The target is an RsbRD N-terminal domain-containing protein from Comamonadaceae.

Target sequence: MRLADFLDRYRDAIVDEAAEFAKSLPSLKNATDETLRDHFAQCLEAIATDIRAPQSRTQSIEKSQGKAPRGPATTAAEEHGVARANSGLTTSQLVSEYRALRASVLRLWLDHHADSGHIVDDITRFNEAVDQALAESIVRFEEQVDSWRHIFLGVVGHDLRTRRSMPWR

Starting minibinder sequence: SAAYAREVKRMAPRFLRMVRKKLDEDEYSDNMKDKIKEIKRLNKQLDEADEDDDDALDEIAEEALDVMVRLFMVFMQKLAQ

This is the structural model for those sequences.
């Protein structure tokens, strides 16, 4: 079975493992199943579509570096980055989710489903797509954290400076 | 620096008081409880740190600020529900 077909057919099993790993993270340990799963199903769908498409050597290099050109639409990986930032994850925890996802997919596929004639090509394409998704997720995650950091400093610093005034007329 | 550490140390109890004003303790998620505990631990480390060890002060202060911002994000999401 080609890896793209595996991602479509076994998507629920892969997302179940990703959600179970997410549940092990301190910031997510009593989160709802919907929160744990987040956008991983949509990420896998996008990855399957991507690795079926023809790809140049230049595109291969760009994806492995997280520098692939972006379309106008928000990606599932970007949505996941925002959601995990809002849940209070660290960057290291977000990276760990993508590492766990990659490991789960490759283990499940190689154990009983891999097509021996395409293993190297399929793994290479999948790793490039995951690296690109991780880069997209991290950019949005960091943007979200920075936005809230500025708000936090304004509210807490403002509260510390301005609340010394007595309310009166 | 010592100035940075002092500012972070002053922010922590005032931020936690703001959280308590908006949410009762039985409304805290485990995620929020863990972060509050971590903020208190780091703030105590700032009190106990050598004031001449700028690297240690900056490291502890940066970690404390990071945890406060992450708690703030979770707190604001909960208020929006």
């Amino acid at each position: 079975m080609r890896l793209a077909d595996f991602l479509d057919r076994y998507r629920d099993a892969i997302v179940d493992e990703a959600a179970e790993f997410a549940k092990s993270l301190p910031s997510l340990k009593n989160a709802t199943d919907e929160t744990l799963r987040d956008h991983f199903a949509q990420c896998l769908e996008a990855i399957a579509t991507d690795i079926r498409a023809p790809q140049s050597r230049t595109q291969s290099i760009e994806k492995s570096q997280g520098k692939a050109p972006r379309g106008p639409a928000t990606t599932a990986a970007e949505e996941h980055g925002v959601a995990r930032a809002n849940s209070g994850l660290t960057t290291s925890q977000l990276v760990s989710e993508y590492r766990a996802l990659r490991a789960s997919v490759l283990r499940l596929w190689l154990d009983h489903h891999a097509d021996s004639g395409h293993i190297v090509d399929d793994i290479t394409r999948f790793n490039e797509a995951v690296d690109q998704a991780l880069a997209e997720s991290i950019v949005r995650f960091e943007e979200q954290v920075d936005s809230w950091r500025h708000i936090f400093l304004g509210v807490v610093g403002h509260d510390l400076r301005t609340r010394r005034s007595m309310p009166w007329r | 620096s010592a100035a940075y550490a002092r500012e972070v140390k002053r922010m922590a109890p005032r931020f936690l008081r703001m959280v308590r004003k908006k949410l009762d303790e039985d409304e805290y998620s485990d995620n929020m409880k863990d972060k509050i505990k971590e903020i208190k631990r780091l703030n105590k480390q700032l009190d106990e740190a050598d004031e001449d060890d700028d690297d240690a002060l900056d490291e502890i202060a940066e970690e404390a600020l990071d945890v406060m911002v992450r708690l703030f994000m979770v707190f604001m999401q909960k208020l929006a529900q």

All structures and effects on binding described here are computed predictions, not measurements.

## Round 1: position 15

F15L raises predicted affinity and is carried forward as the incumbent. In the binder's first helix, Phe15 lies against target Phe152 and Val156. Leu15 keeps only the Phe152 contact, while binder Arg14 now reaches Val156. A smaller, more flexible hydrophobic side chain may let this helix sit more comfortably on the target.

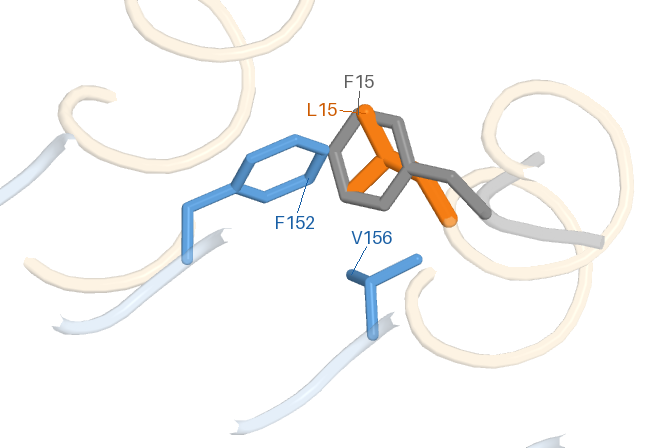
F15L beside target Phe152 and Val156, with the old side chain in gray, the new one in orange and target residues in blue. Throughout, dashed lines are the polar contacts of just the one model drawn; the text counts only contacts that most of the models share.

## Round 2: positions 35 and 68

With K35R+M68I, predicted affinity falls sharply, and the incumbent stays. Lys35, in the binder's second helix, hydrogen-bonds to target Ser27 and the Gly88 backbone; Arg35 retains only the Ser27 bond. In the third helix, Ile68 touches target Phe152 as Met68 does, but binder Leu65 and Val69 lose that ring, and binder Arg70 loses its bond to the target's Leu89 backbone. Disturbed packing around Phe152 is a plausible cause, although the two replacements cannot be separated.

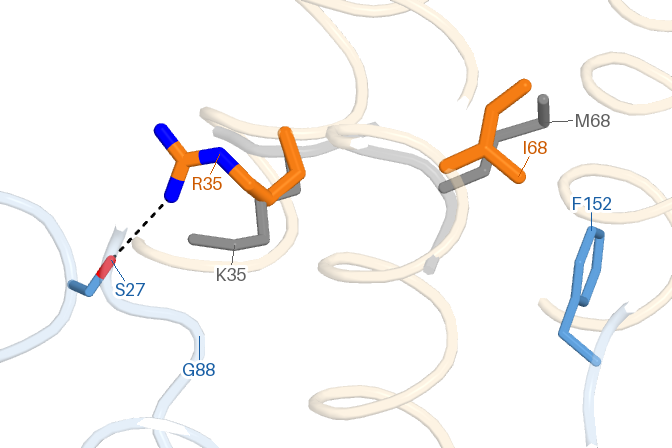
K35R+M68I with target Ser27, Gly88 and Phe152.

## Round 3: position 68

M68A is expected to hurt binding and is not kept. Binder Ala68 still touches target Phe152, and no other contact changes. A methyl group probably covers less of the aromatic ring than the long methionine side chain does.

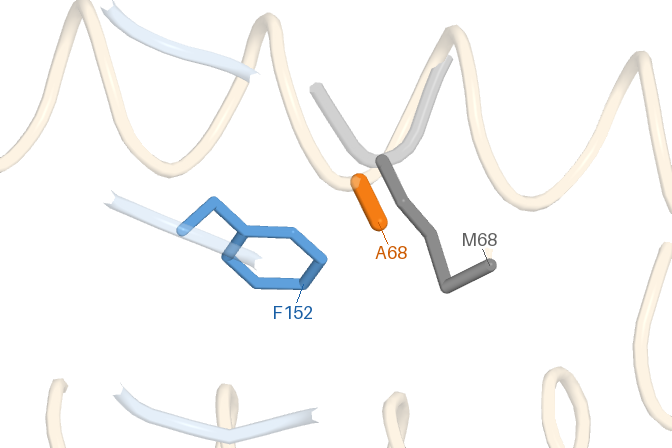
M68A next to target Phe152.

## Round 4: position 17

R17K leaves predicted affinity about the same, so the incumbent stands. Neither arginine nor lysine at this site in the binder's first helix touches the target consistently, and the positive charge is conserved.

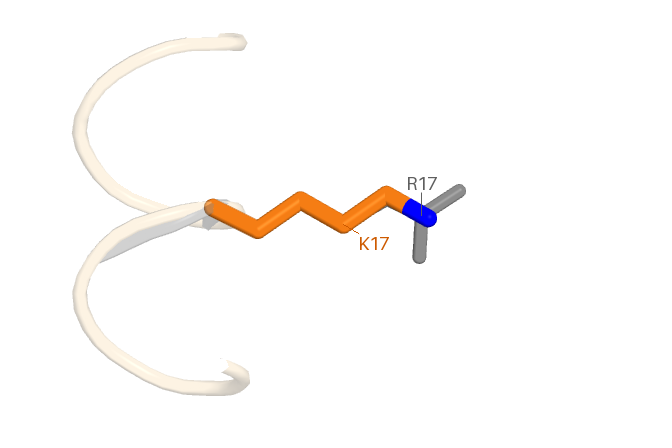
R17K, with the old binder laid onto the new pose and no target residue near enough to be drawn.

## Round 5: positions 7 and 77

Predicted affinity is higher with E7K+Q77N, which becomes the incumbent. Glu7, in the binder's first helix, has no lasting contact, whereas Lys7 rests against target Leu160, presumably through its hydrocarbon stem. In the third helix, Asn77 stays against target Asn86 but lacks the hydrogen bond that Gln77 makes to it. The added nonpolar contact could explain the gain, but neither replacement is tested alone.

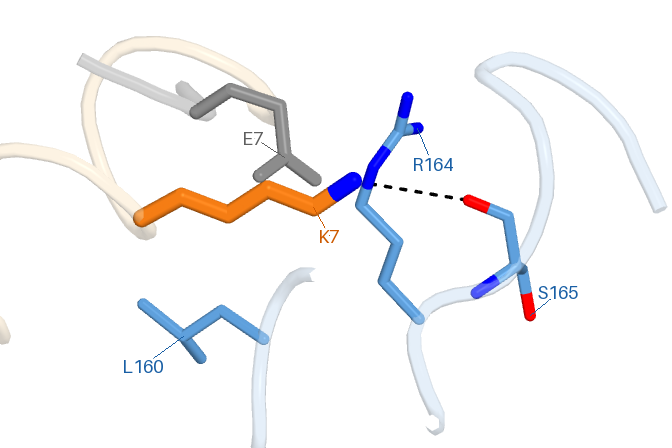
E7K near target Leu160, Arg164 and Ser165.

## Round 6: positions 31 and 65

N31T+L65F lowers predicted affinity substantially and is discarded. Asn31, in the binder's second helix, hydrogen-bonds to the backbone of target Ser27 and Ser87, while Thr31 only grazes Pro26 and Ser27. Nearby, binder Asp34 loses its salt bridge to target Lys29, and binder Lys35 its bond to Ser27. In the third helix, Phe65 extends the leucine's contact with target Phe152 to Arg149, Leu153 and Trp168.

The broader contact does not rescue the pair. The loss may come from the weakened polar network or from the ring's bulk shifting the binder.

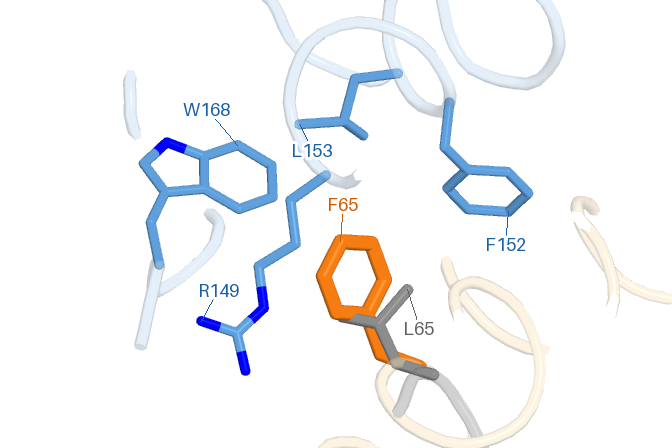
L65F among target Arg149, Phe152, Leu153 and Trp168.

## Round 7: positions 7 and 30

Predicted affinity holds roughly steady with K7R+D30E, and the pair is not adopted. Binder Arg7 only brushes target Leu160, where Lys7 lies against it. In the second helix, Glu30 stays beside target Lys29 but loses the hydrogen bond from Asp30 to target Asn30. Both charges are preserved, and these particular contacts seem to matter little.

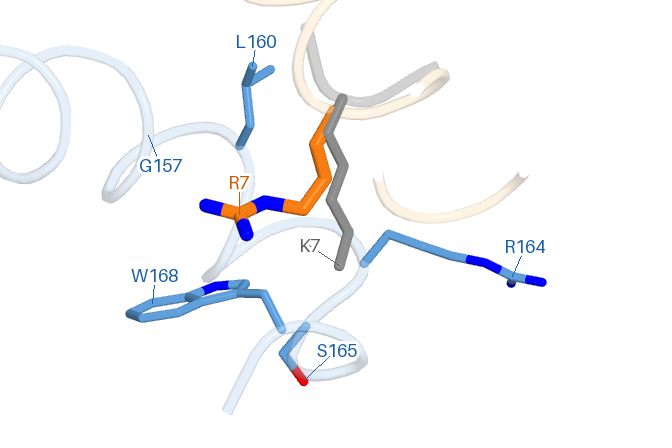
K7R with target Gly157, Leu160, Arg164, Ser165 and Trp168.

## Round 8: position 62

E62A is expected to make little difference, and the incumbent remains. Glu62, in the binder's third helix, forms a salt bridge with target Arg149 in the starting design but is only marginally in contact by this round. Ala62 makes no contact, so it probably gives up little. Binder Lys7 also loses target Leu160, and binder Asp34 loses target Lys29, without evident cost.

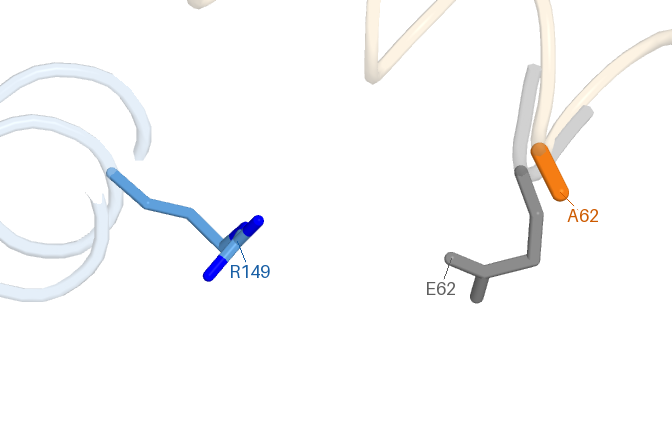
E62A near target Arg149.

## Round 9: position 35

With K35I, predicted affinity is essentially unchanged, and Lys35 is retained. Binder Ile35 cannot make the lysine's hydrogen bonds to target Ser27 and Gly88 and no longer engages the target. Binder Asn31, Asp34 and Arg70 also lose polar links to the target's Ser27, Lys29 and Leu89, respectively. Such bonds may be worth little more than bonds to water. The result also suggests that lost Lys35 contacts alone do not explain rounds 2 and 6.

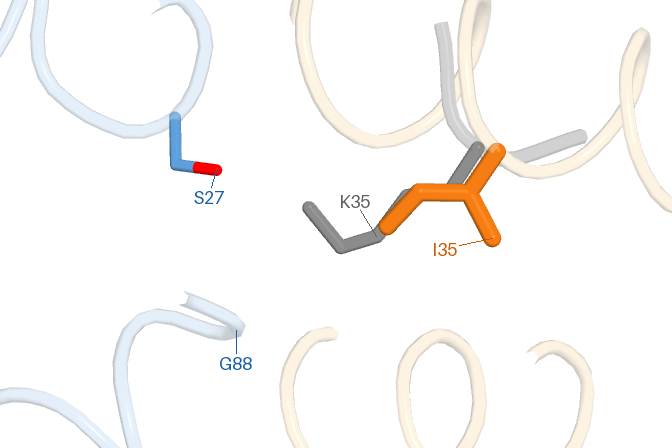
K35I beside target Ser27 and Gly88.

## Round 10: position 73

Predicted affinity rises with M73T, giving a new incumbent. Met73, in the binder's third helix, reaches target Ala85, Gln144, Val145 and Trp148; the shorter Thr73 meets Asn86 and Trp148. Binder Val69 gains contact with Trp148 and binder Arg10 forms a salt bridge with target Asp159, while binder Met11 and Arg70 lose target Leu153 and Leu89, respectively. A compact, partly polar residue may suit this site between an amide and an aromatic ring, letting the helix settle against Trp148.

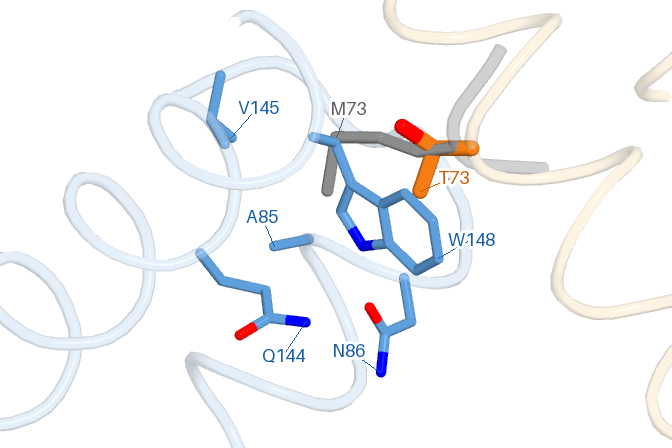
M73T with target Ala85, Asn86, Gln144, Val145 and Trp148.

## Round 11: position 10

R10I has no clear effect on predicted affinity and is left out. In the binder's first helix, Ile10 trades the arginine's salt bridge with target Asp159 for nonpolar contact with Leu160. Binder Arg14 takes over the salt bridge, and binder Met11 adds target Leu153 and Trp168, which may offset the loss.

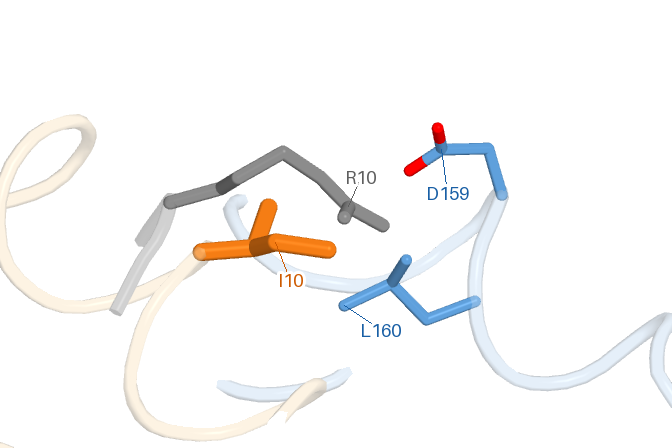
R10I beside target Asp159 and Leu160.

## Round 12: positions 15 and 73

L15I+T73I is expected to hurt, so the incumbent is kept. Binder Ile15 still meets target Phe152, and Ile73 still meets Asn86 and Trp148. Nearby, binder Val74 loses target Ser87, and binder Asn77 exchanges packing against Asn86 for a hydrogen bond to its backbone. Branching close to the backbone at 15, or extra bulk and a missing hydroxyl at 73, could be responsible; the contacts do not settle which.

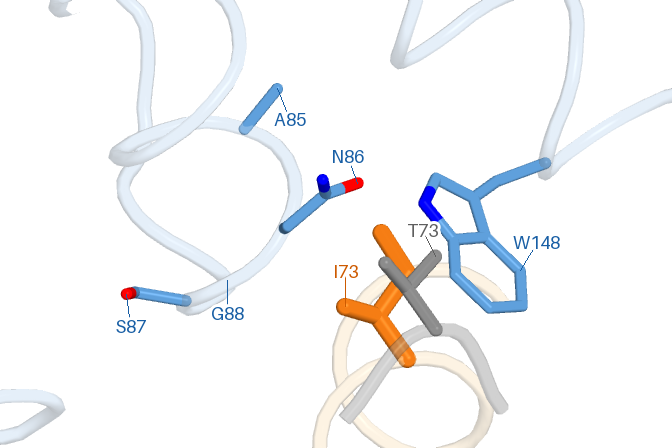
T73I with target Ala85, Asn86, Ser87, Gly88 and Trp148.

## Round 13: positions 73 and 77

Predicted affinity is lower for T73M+N77Q, and these returns to the starting residues are dropped. Binder Met73 regains target Ala85, Gln144 and Val145, and Gln77 touches Asn86 as Asn77 does. However, binder Val69 loses target Trp148 and binder Met18 loses target Val155. This agrees with the preference for threonine in round 10 but leaves the role of position 77 unresolved.

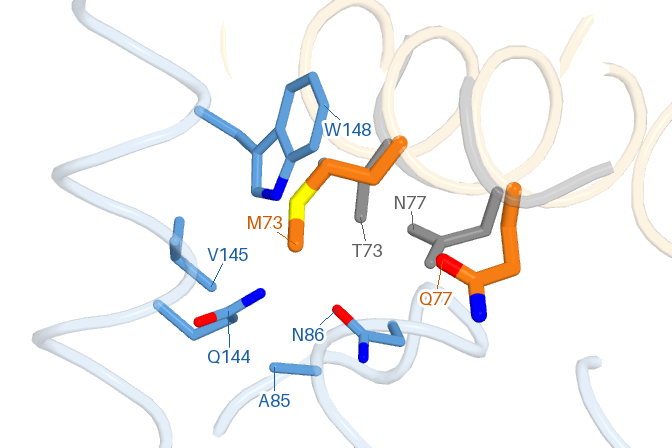
T73M+N77Q with target Ala85, Asn86, Gln144, Val145 and Trp148.

## Round 14: position 14

R14E leaves predicted affinity about level and is not carried forward. Arg14, in the binder's first helix, lies against target Val156 and hydrogen-bonds to its backbone. Glu14 loses these interactions and puts a negative charge near target Asp159, whose salt bridge to binder Arg10 disappears. Binder Lys7, meanwhile, no longer sits near the like charge of target Arg163, and binder Met11 swaps target Gly157 for Leu153. These changes may roughly cancel.

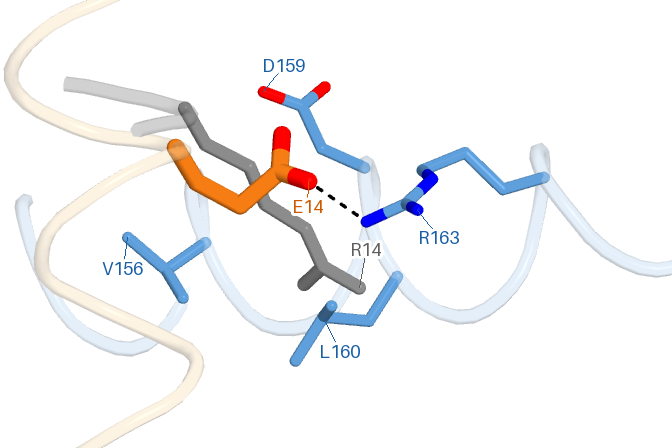
R14E near target Val156, Asp159, Leu160 and Arg163.

## Round 15: position 72

F72Y is expected neither to help nor to hurt appreciably, and Phe72 stays. In the binder's third helix, both rings sit against target Trp148, Ile151 and Phe152. The added hydroxyl appears to be accommodated without finding a partner.

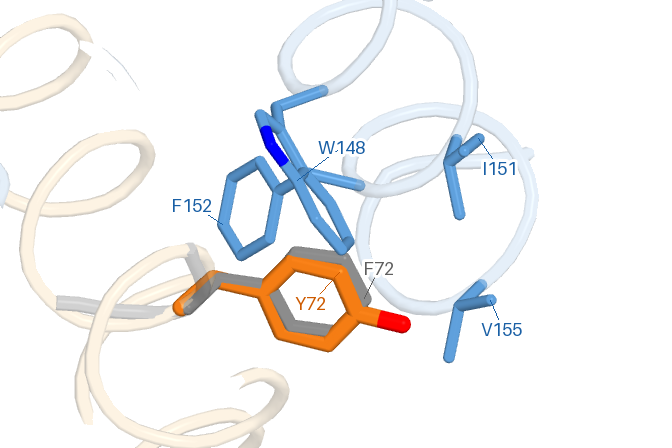
F72Y with target Trp148, Ile151, Phe152 and Val155.

## The final design and the target's preferences

The best design is the incumbent from round 10, carrying E7K+F15L+M73T+Q77N. Its predicted affinity is much higher than that of the starting design, and its interface is modelled with confidence.

Final sequence: SAAYARKVKRMAPRLLRMVRKKLDEDEYSDNMKDKIKEIKRLNKQLDEADEDDDDALDEIAEEALDVMVRLFTVFMNKLAQ

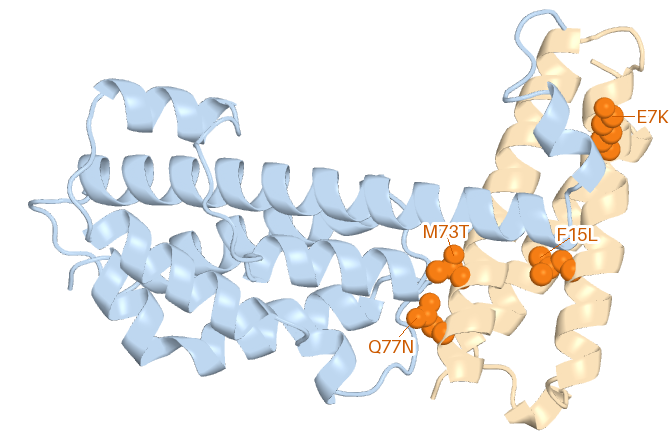
The final complex, with the target in pale blue, the binder in pale orange and side chains that differ from the start as orange spheres.

The predictions favor a well-fitted hydrophobic surface over the target helix bearing Trp148, Phe152 and Val156. Binder Met11, Leu15, Leu65, Met68, Val69, Phe72 and Met76 supply it, although Met11, Val69 and Met76 are never varied. Leucine is preferred to phenylalanine at 15, methionine to alanine at 68, and compact threonine to methionine at 73, while either phenylalanine or tyrosine serves at 72. Lys7 and Asn77 are favored as a pair.

Around this core, binder Asn31 bonds to the target backbone at Ser27 and Ser87, and binder Asp66 pairs with target Arg149. Both are reasonable to keep, though neither is tested alone. Binder positions 10, 14, 17, 35 and 62 each tolerate a replacement, so their hydrogen bonds and charges appear to be lower priorities.

The predictions argue against trimming Met68 to alanine, against L15I+T73I and T73M+N77Q, and most strongly against K35R+M68I and N31T+L65F. Each of these alters a residue facing target Trp148 or Phe152, where side-chain shape seems to matter more than how many neighbors a residue touches.